# Notebook: a nanobody against an M24 family metallopeptidase

The target is an M24 family metallopeptidase, a family that includes the methionine aminopeptidases; the chain shown may be one domain of it. The binder is a nanobody, a single antibody domain that reaches its target mainly through three loops, the CDRs. Structures and outcomes here are computed, not measured: each reported effect rests on how a structure prediction model rates the interface. Whether any candidate really binds is unknown.

Target: MYDAVKHAQDAALARVKEGVSCKDVHNLVCDLFEDRGYETIRKGGKKGFLHSTGHGIGLNVHENPRVGDNDYVLKKGNVITIEPGLYEPGVGGVRLEDMVLVLKNGCENLTRFEKQLVLKPL

Starting binder: EVQLVESGGGLVQPGGSLRLSCAASGFTFSDYNMAWFRQAPGKEREFVAESLVIGLVGYGASVVGRFTMSRDDSKNTVYLQMNSLRAEDTAVYYCAAIREGGSIFFPDYWGQGTLVTVSS

In silico complex, binder last:
């Protein structure tokens, strides 16, 4: 589970730059999980990857793109999260979350929190 | 008006226990992941625990096995049971609310914090 999330996060981080659509990044993550036999949000079930790949954190806090199933094109200066996760309700989950600044030719990692979250049932 | 009000902080000896509470109001509690953070003097804020609306809970590496987070939707309250406390657990502890799908880097709401001091 962890190795799949780490692989997907690394791939998404390598894809992020100005001119890349949010859908493009999100579909990459979903494809990588599905190739490993996990369900994703595209199936609409209750396990696997259950959310968008990330969330925009703009300088104006009111409107930010989801890094998900939408056509928003990333721009230099966008601040976004890249947070793939895999979840099995009643069993556990793993999420890795980084915050990045979008650049013309890539991204800069801004993360200050612990990157890994291991989740267990209540 | 949204409020997150932490309580239960105080002075405790190493090896002791405390239970923190965070009472929430002004929003639909079941739509939010809830989290605890802490900040020691002169240090950056550190993630402690997160309780997801889907019934999973996660902990920071420095507290796993010692701290237990729970939530009571009927009281709009989250708890942090802190056991086997150490001097390095001394900090102001903050409750935070994150809209489902949001980021722990920018919670939607923060509490004012409650001080925990672990000292002999």
């Amino acid at each position: 589970m962890y190795d799949a999330v780490k692989h997907a996060q690394d791939a998404a981080l390598a894809r992020v730059k100005e001119g890349v659509s949010c859908k493009d990044v999100h579909n990459l993550v979903c494809d990588l999980f599905e190739d490993r036999g996990y369900e994703t949000i595209r199936k609409g079930g209750k396990k696997g990857f259950l959310h968008s790949t990330g969330h925009g954190i703009g300088l104006n806090v009111h409107e930010n793109p989801r890094v998900g199933d939408n056509d928003y094109v990333l721009k230099k200066g966008n601040v976004i999260t890249i947070e793939p996760g895999l979840y099995e309700p009643g069993v556990g989950g793993v999420r890795l979350e980084d915050m990045v600044l979008v650049l013309k030719n890539g991204c800069e990692n801004l993360t200050r929190f612990e990157k890994q979250l291991v989740l267990k049932p209540l | 008006e949204v409020q997150l009000v932490e309580s239960g902080g105080g002075l405790v000896q190493p090896g002791g226990s405390l239970r923190l509470s965070c009472a929430a109001s002004g929003f639909t509690f079941s739509d939010y992941n809830m989290a605890w953070f802490r900040q020691a003097p002169g240090k950056e804020r550190e993630f402690v625990a997160e309780s997801l609306v889907i019934g999973l809970v996660g902990y920071g590496a420095s507290v796993v096995g010692r701290f237990t987070m729970s939530r009571d939707d009927s009281k709009n309250t989250v708890y942090l049971q802190m056991n086997s406390l150490r001097a390095e657990d001394t900090a102001v502890y903050y409750c935070a609310a994150i809209r489902e799908g949001g980021s722990i880097f920018f919670p939607d709401y923060w509490g004012q914090g409650t001080l925990v001091t672990v000292s002999s």

Both chains are numbered sequentially from the first residue shown, not by an antibody scheme.

The modelled site on the target combines strands and loops. One part is oily, with Y87, L117, L119, P121 and L122. Another is polar or charged, with H51, S52, H55, E83, R95 and E97. K46 and L50 lie in a nearby loop. The trials edit two binder loops, CDR2 (around positions 50 to 59) and CDR3 (around positions 98 to 108). Each candidate is compared with the reference, the best design so far.

## 1. S to A at position 103

The S103A mutation is predicted to boost affinity for the target, and the candidate becomes the reference. Position 103 is in the binder's CDR3. With S103, the starting design has no pose the model trusts, so there are no old contacts to compare. With A103, the side chain rests against the target's H55. A likely reason is that alanine is small and nonpolar, so it can sit beside the histidine without a hydroxyl that needs a partner.

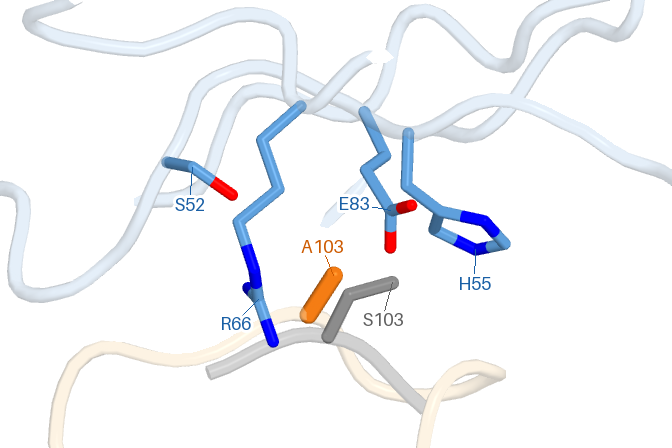
S to A at position 103, with the old side chain gray, the new one orange and target residues S52, H55, R66 and E83 blue; the old binder is laid onto the new pose. Each close-up shows one of several predicted models, with close polar atoms joined by dashes; only those that persist from model to model count as bonds in the text.

## 2. I to Y at position 54

Introducing Y54 into the binder is predicted to decrease its affinity for the target by a large margin, so the reference stays. In the reference, I54 in CDR2 nestles among K46, L50, Y87 and P89 of the target. The tyrosine candidate yields no reliable pose, so its contacts cannot be read. Tyrosine is larger than isoleucine and carries a polar hydroxyl, and either feature may suit this mostly nonpolar spot poorly.

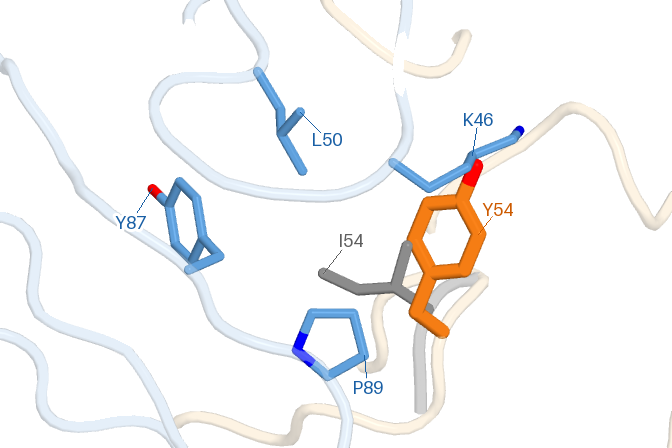
I to Y at position 54, with target residues K46, L50, Y87 and P89; the variant is laid onto the earlier design's pose.

## 3. F to L at position 106

F106L is predicted to make binding much weaker, and the edit is not kept. F106 sits in CDR3, where its ring lies against H55 and N64 of the target. With L106, the model no longer settles on a pose it trusts. Leucine is nonpolar too, but it lacks the aromatic ring. Two modest contacts do not by themselves explain so large a loss.

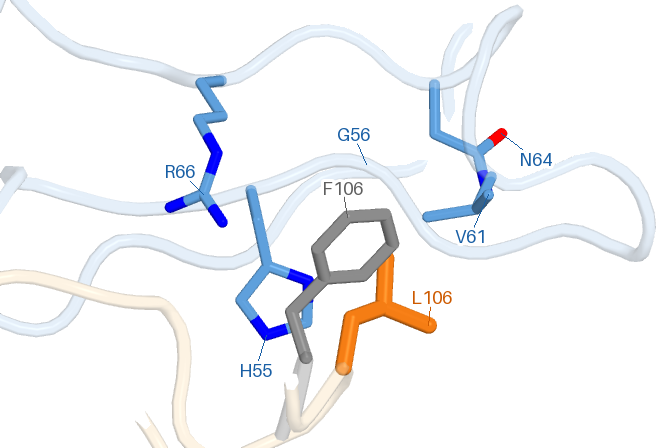
F to L at position 106, with target residues H55, G56, V61, N64 and R66; the variant is laid onto the earlier design's pose.

## 4. A to L at position 103

Tried A103L; binding to the target drops sharply, per model, and A103 stays. This is the CDR3 position edited in the first trial, where the reference's alanine touches the target's H55. The leucine candidate has no dependable pose. Both side chains are nonpolar, so size is the plainest difference: leucine may be too bulky for the space beside H55.

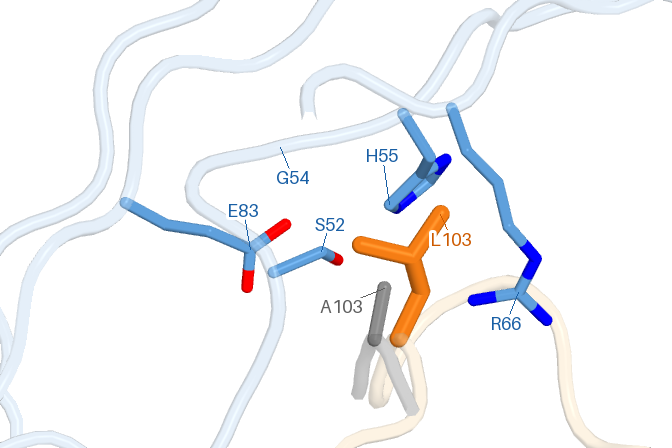
A to L at position 103, with target residues S52, G54, H55, R66 and E83; the variant is laid onto the earlier design's pose.

## 5. G to H at position 102

G102H, compared with the running best, is predicted to preserve affinity for the target; the reference does not change. G102 is a CDR3 residue that only grazes H51, S52 and R66 of the target. H102 still grazes H51 and S52 but no longer reaches R66. Elsewhere, the binder's E50 gains contact with L117 and L119 and A103 gains G54, while F106 loses N64. The new ring forms no firm contact of its own, which fits the flat result.

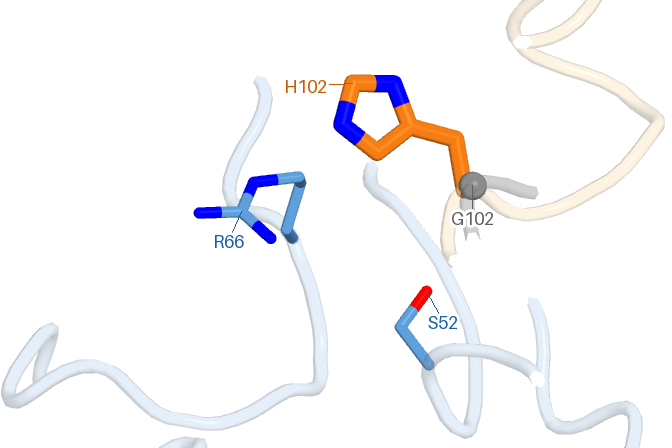
G to H at position 102, with target residues S52 and R66.

## 6. I to P at position 104

The I104P mutation is predicted to boost affinity for the target, and P104 is carried forward. In the old reference, I104 in CDR3 touches only R95 of the target. P104 keeps R95 and adds H51 and E83. Two other binder residues gain contacts as well: L56 with K120, and F105 with L117. Proline is more compact than isoleucine and still nonpolar, which may let this part of the loop sit closer to the target.

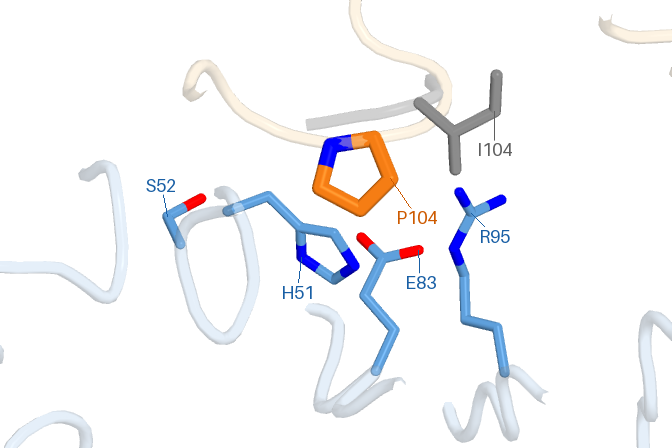
I to P at position 104, with target residues H51, S52, E83 and R95.

## 7. G to A at position 102

Introducing A102 into the binder is predicted to leave its affinity for the target unchanged, and G102 stays. In the current reference, the backbone of G102 in CDR3 hydrogen-bonds to the backbone of the target's S52. With A102 that bond is not seen, and only light contact with H51 and S52 remains. The binder's I54 gains Y87, while F105 loses L117. These gains and losses may roughly offset each other, though the contacts cannot prove it.

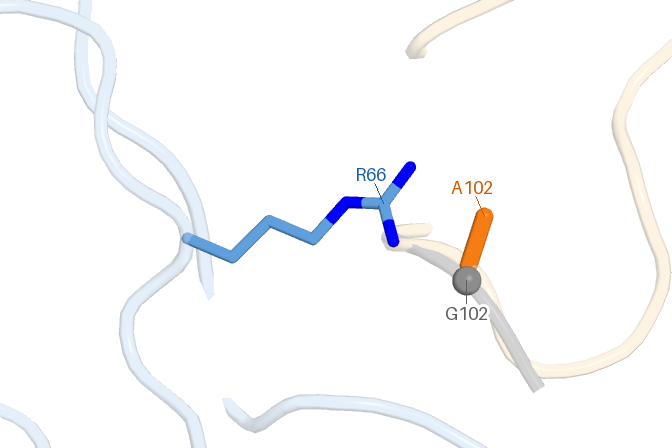
G to A at position 102, with target residue R66.

## 8. F to M at position 106

F106M is predicted to make binding no different, and the edit is not carried forward. F106, in CDR3, now lies against H55 of the target, and M106 keeps that contact. Methionine is nonpolar but not aromatic, so in this reference, which already carries P104, the ring does not seem essential.

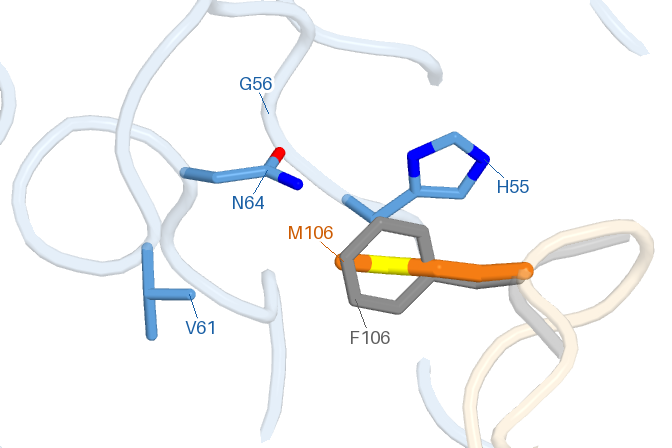
F to M at position 106, with target residues H55, G56, V61 and N64.

## 9. F to S at position 106

Tried F106S; binding to the target holds steady, per model, and F106 stays in the reference. The CDR3 phenylalanine touches H55 of the target, and so does the much smaller, polar serine. This position therefore appears to ask little of its side chain in the present reference. Why leucine fared so badly in the earlier one is not clear from the contacts; the two backgrounds differ at position 104.

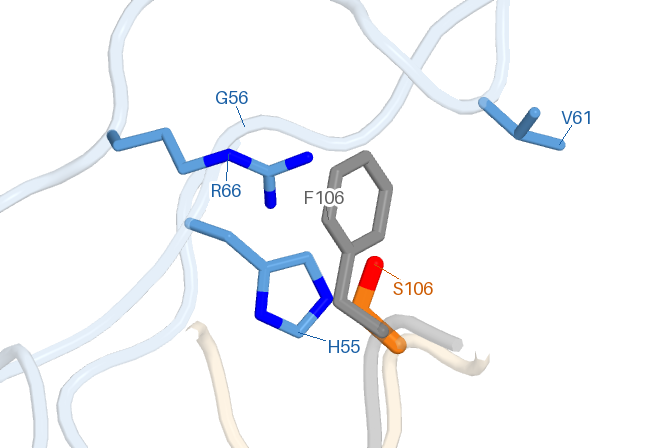
F to S at position 106, with target residues H55, G56, V61 and R66.

## 10. Y to S at position 59

Y59S, compared with the running best, is predicted to preserve affinity for the target, and the reference is unchanged. Y59 lies at the far end of CDR2, where it only brushes L117 and V118 of the target. S59 brushes L117 alone, and the binder's F105 loses its own contact with L117. A residue with so little contact probably has little to lose when it shrinks.

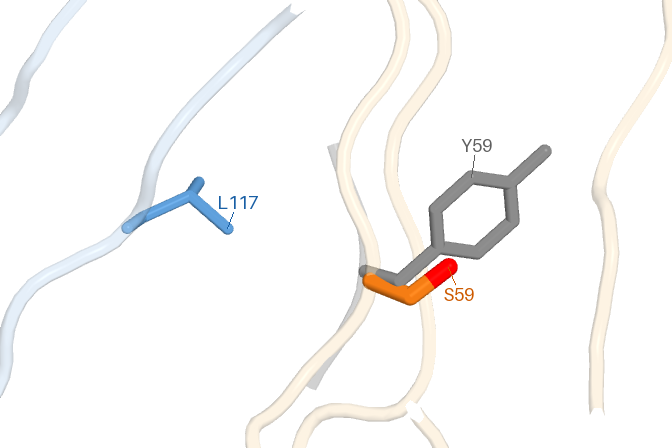
Y to S at position 59, with target residue L117.

## 11. L to V at position 52

The L52V mutation is predicted to compromise affinity for the target, and L52 is retained. L52 is in CDR2, and its side chain presses on Y87 and L119 of the target. V52 loses Y87 and has only slight contact with L119; the binder's F105 also loses L117. Valine is nonpolar but shorter, so it may not reach far enough to cover this oily patch.

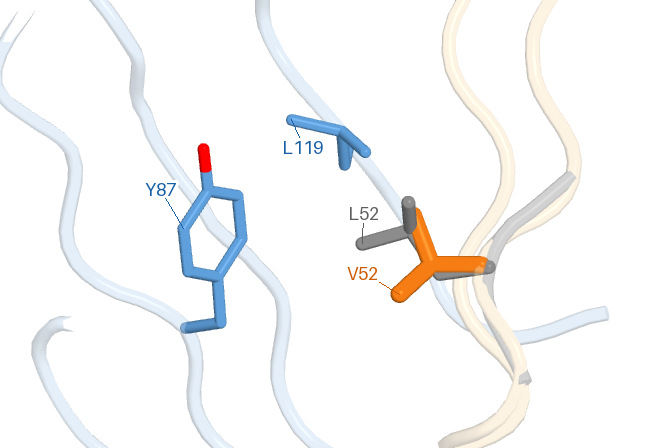
L to V at position 52, with target residues Y87 and L119.

## 12. L to M at position 52

Introducing M52 into the binder is predicted to increase its affinity for the target, and the candidate becomes the reference. At this CDR2 position, M52 keeps both of L52's contacts, Y87 and L119 of the target, while the neighboring I54 gains Y87. Methionine is long and nonpolar, which may suit the patch that valine covered poorly. Since the direct contacts are the same, they explain the gain only in part.

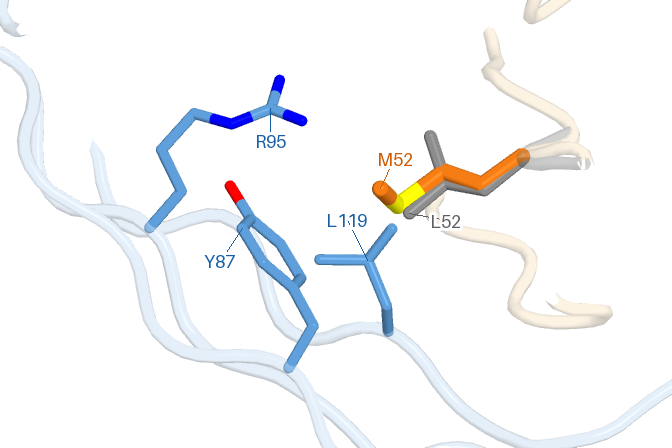
L to M at position 52, with target residues Y87, R95 and L119.

## 13. L to Q at position 56

L56Q is predicted to make binding far weaker, so L56 stays. This CDR2 leucine has broad contact with the target, touching Y87, G92, L119, K120 and P121. The glutamine candidate gives no pose the model can support. Glutamine is similar in length but polar, and an uncharged amide is probably a poor match for a largely nonpolar surface.

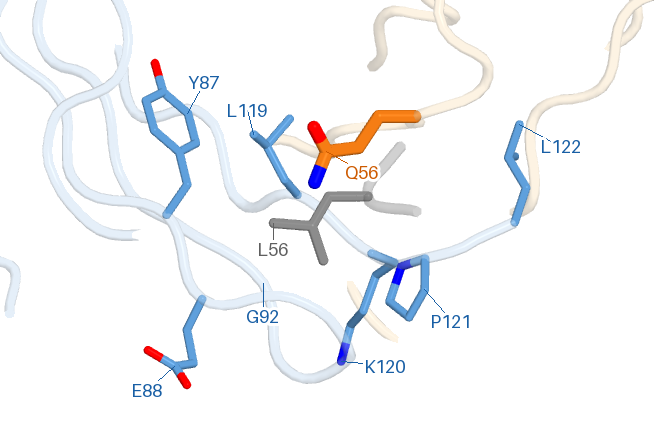
L to Q at position 56, with target residues Y87, E88, G92, L119, K120, P121 and L122.

## 14. F to Y at position 105

Tried F105Y; binding to the target rises, per model, and Y105 joins the reference. F105, in CDR3, lies against R95, E97 and L117 of the target. Y105 keeps R95 and E97, adds a hydrogen bond to R95 and gives up L117. Tyrosine is still aromatic but has a hydroxyl, which probably suits the charged neighborhood better than a plain ring.

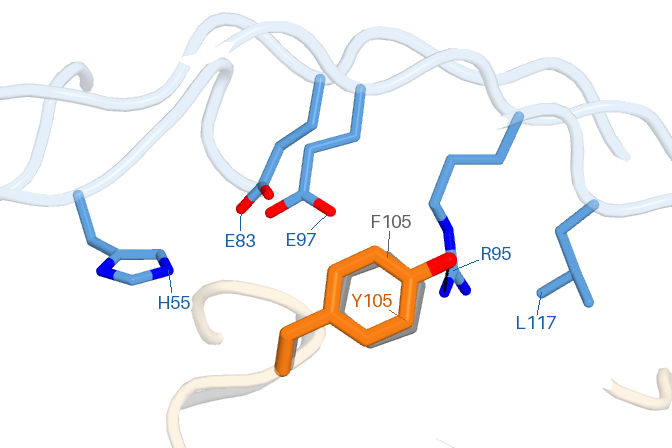
F to Y at position 105, with target residues H55, E83, R95, E97 and L117.

## 15. P to S at position 104

P104S, compared with the running best, is predicted to reduce affinity for the target by a large margin, and the reference keeps P104. That CDR3 proline touches H51, E83 and R95 of the target. With S104, no trustworthy pose emerges. Serine is small but polar, so the loss may reflect the missing nonpolar surface.

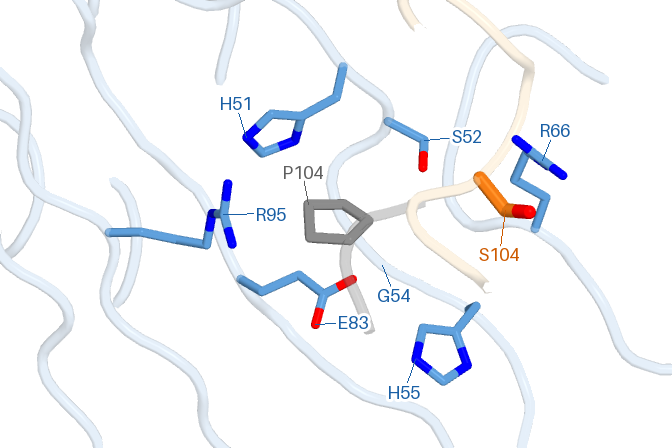
P to S at position 104, with target residues H51, S52, G54, H55, R66, E83 and R95; the variant is laid onto the earlier design's pose.

## 16. A to H at position 103

The A103H mutation is predicted to compromise affinity for the target severely, and A103 stays. The CDR3 alanine touches only H55 of the target. H103 touches S52, G54, H55 and E83 and hydrogen-bonds to E83, while the neighboring P104 loses E83. More contacts thus come with a much poorer prediction, which the contacts alone do not explain. Crowding is one possibility, since the larger leucine also failed to suit this position.

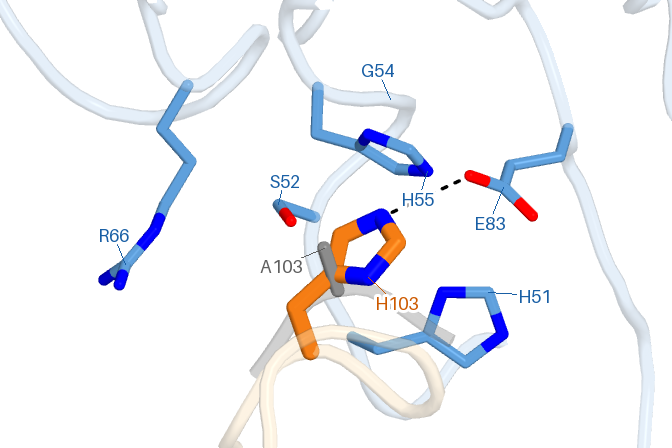
A to H at position 103, with target residues H51, S52, G54, H55, R66 and E83.

## 17. P to L at position 104

Introducing L104 into the binder is predicted to decrease its affinity for the target greatly, and P104 is retained. In CDR3, P104 has firm contact with H51, E83 and R95 of the target. L104 loses H51 and only skims the other two, while Y105 loses both its hydrogen bond to R95 and its packing there. Leucine is nonpolar but bulkier than proline, and that size may disturb its neighbor.

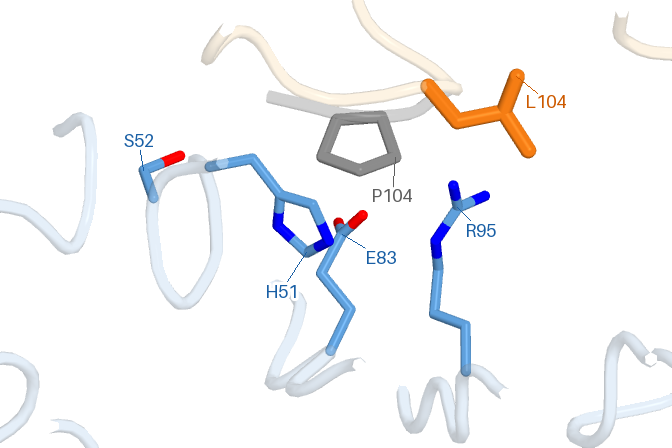
P to L at position 104, with target residues H51, S52, E83 and R95.

## The best design

The overall best is the reference set by F to Y at position 105. It carries four edits relative to the start: L52M, S103A, I104P and F105Y. It is predicted to bind far better than the starting design, with moderate confidence in the modelled interface.

Final binder: EVQLVESGGGLVQPGGSLRLSCAASGFTFSDYNMAWFRQAPGKEREFVAESMVIGLVGYGASVVGRFTMSRDDSKNTVYLQMNSLRAEDTAVYYCAAIREGGAPYFPDYWGQGTLVTVSS

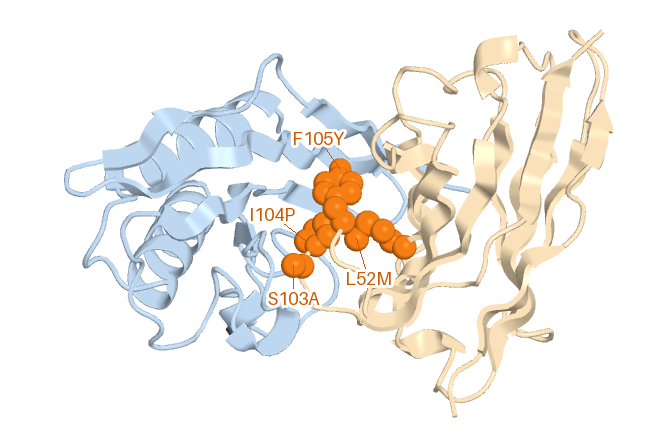
The whole final complex, with the target pale blue, the binder pale orange and the side chains that differ from the start shown as orange spheres.

## What this target wants from a binder

The predictions favor a CDR2 that covers the target's oily patch with nonpolar side chains. Position 52 favors length: methionine does better than leucine, and valine does worse. Position 56 favors leucine over polar glutamine against Y87, L119 and P121. Position 54 favors isoleucine over tyrosine among K46, L50, Y87 and P89. Backbone hydrogen bonds from G55 to L122 and from V57 to K120 also appear in the final model.

In CDR3, position 103 favors a small side chain beside H55: alanine does better than serine, leucine or histidine. Position 104 favors compact, nonpolar proline over isoleucine, leucine or serine near H51, E83 and R95. Position 105 favors an aromatic ring with a hydroxyl that can engage R95, although only phenylalanine and tyrosine are compared.

Charge also appears to matter. In the final model, the binder's E50 pairs with R95 and its E100 with K46. Neither is edited in any trial, so keeping them is a sensible precaution rather than a tested rule.

Positions 59 and 102 tolerate the edits tried. Position 106 accepts methionine and serine once P104 is present, but leucine did badly before that, so its freedom may depend on the background. The main things to avoid are bulk at 103 and 104, polarity at 56 and 104, and a shortened side chain at 52. A longer contact list is no guarantee either, as histidine at 103 shows.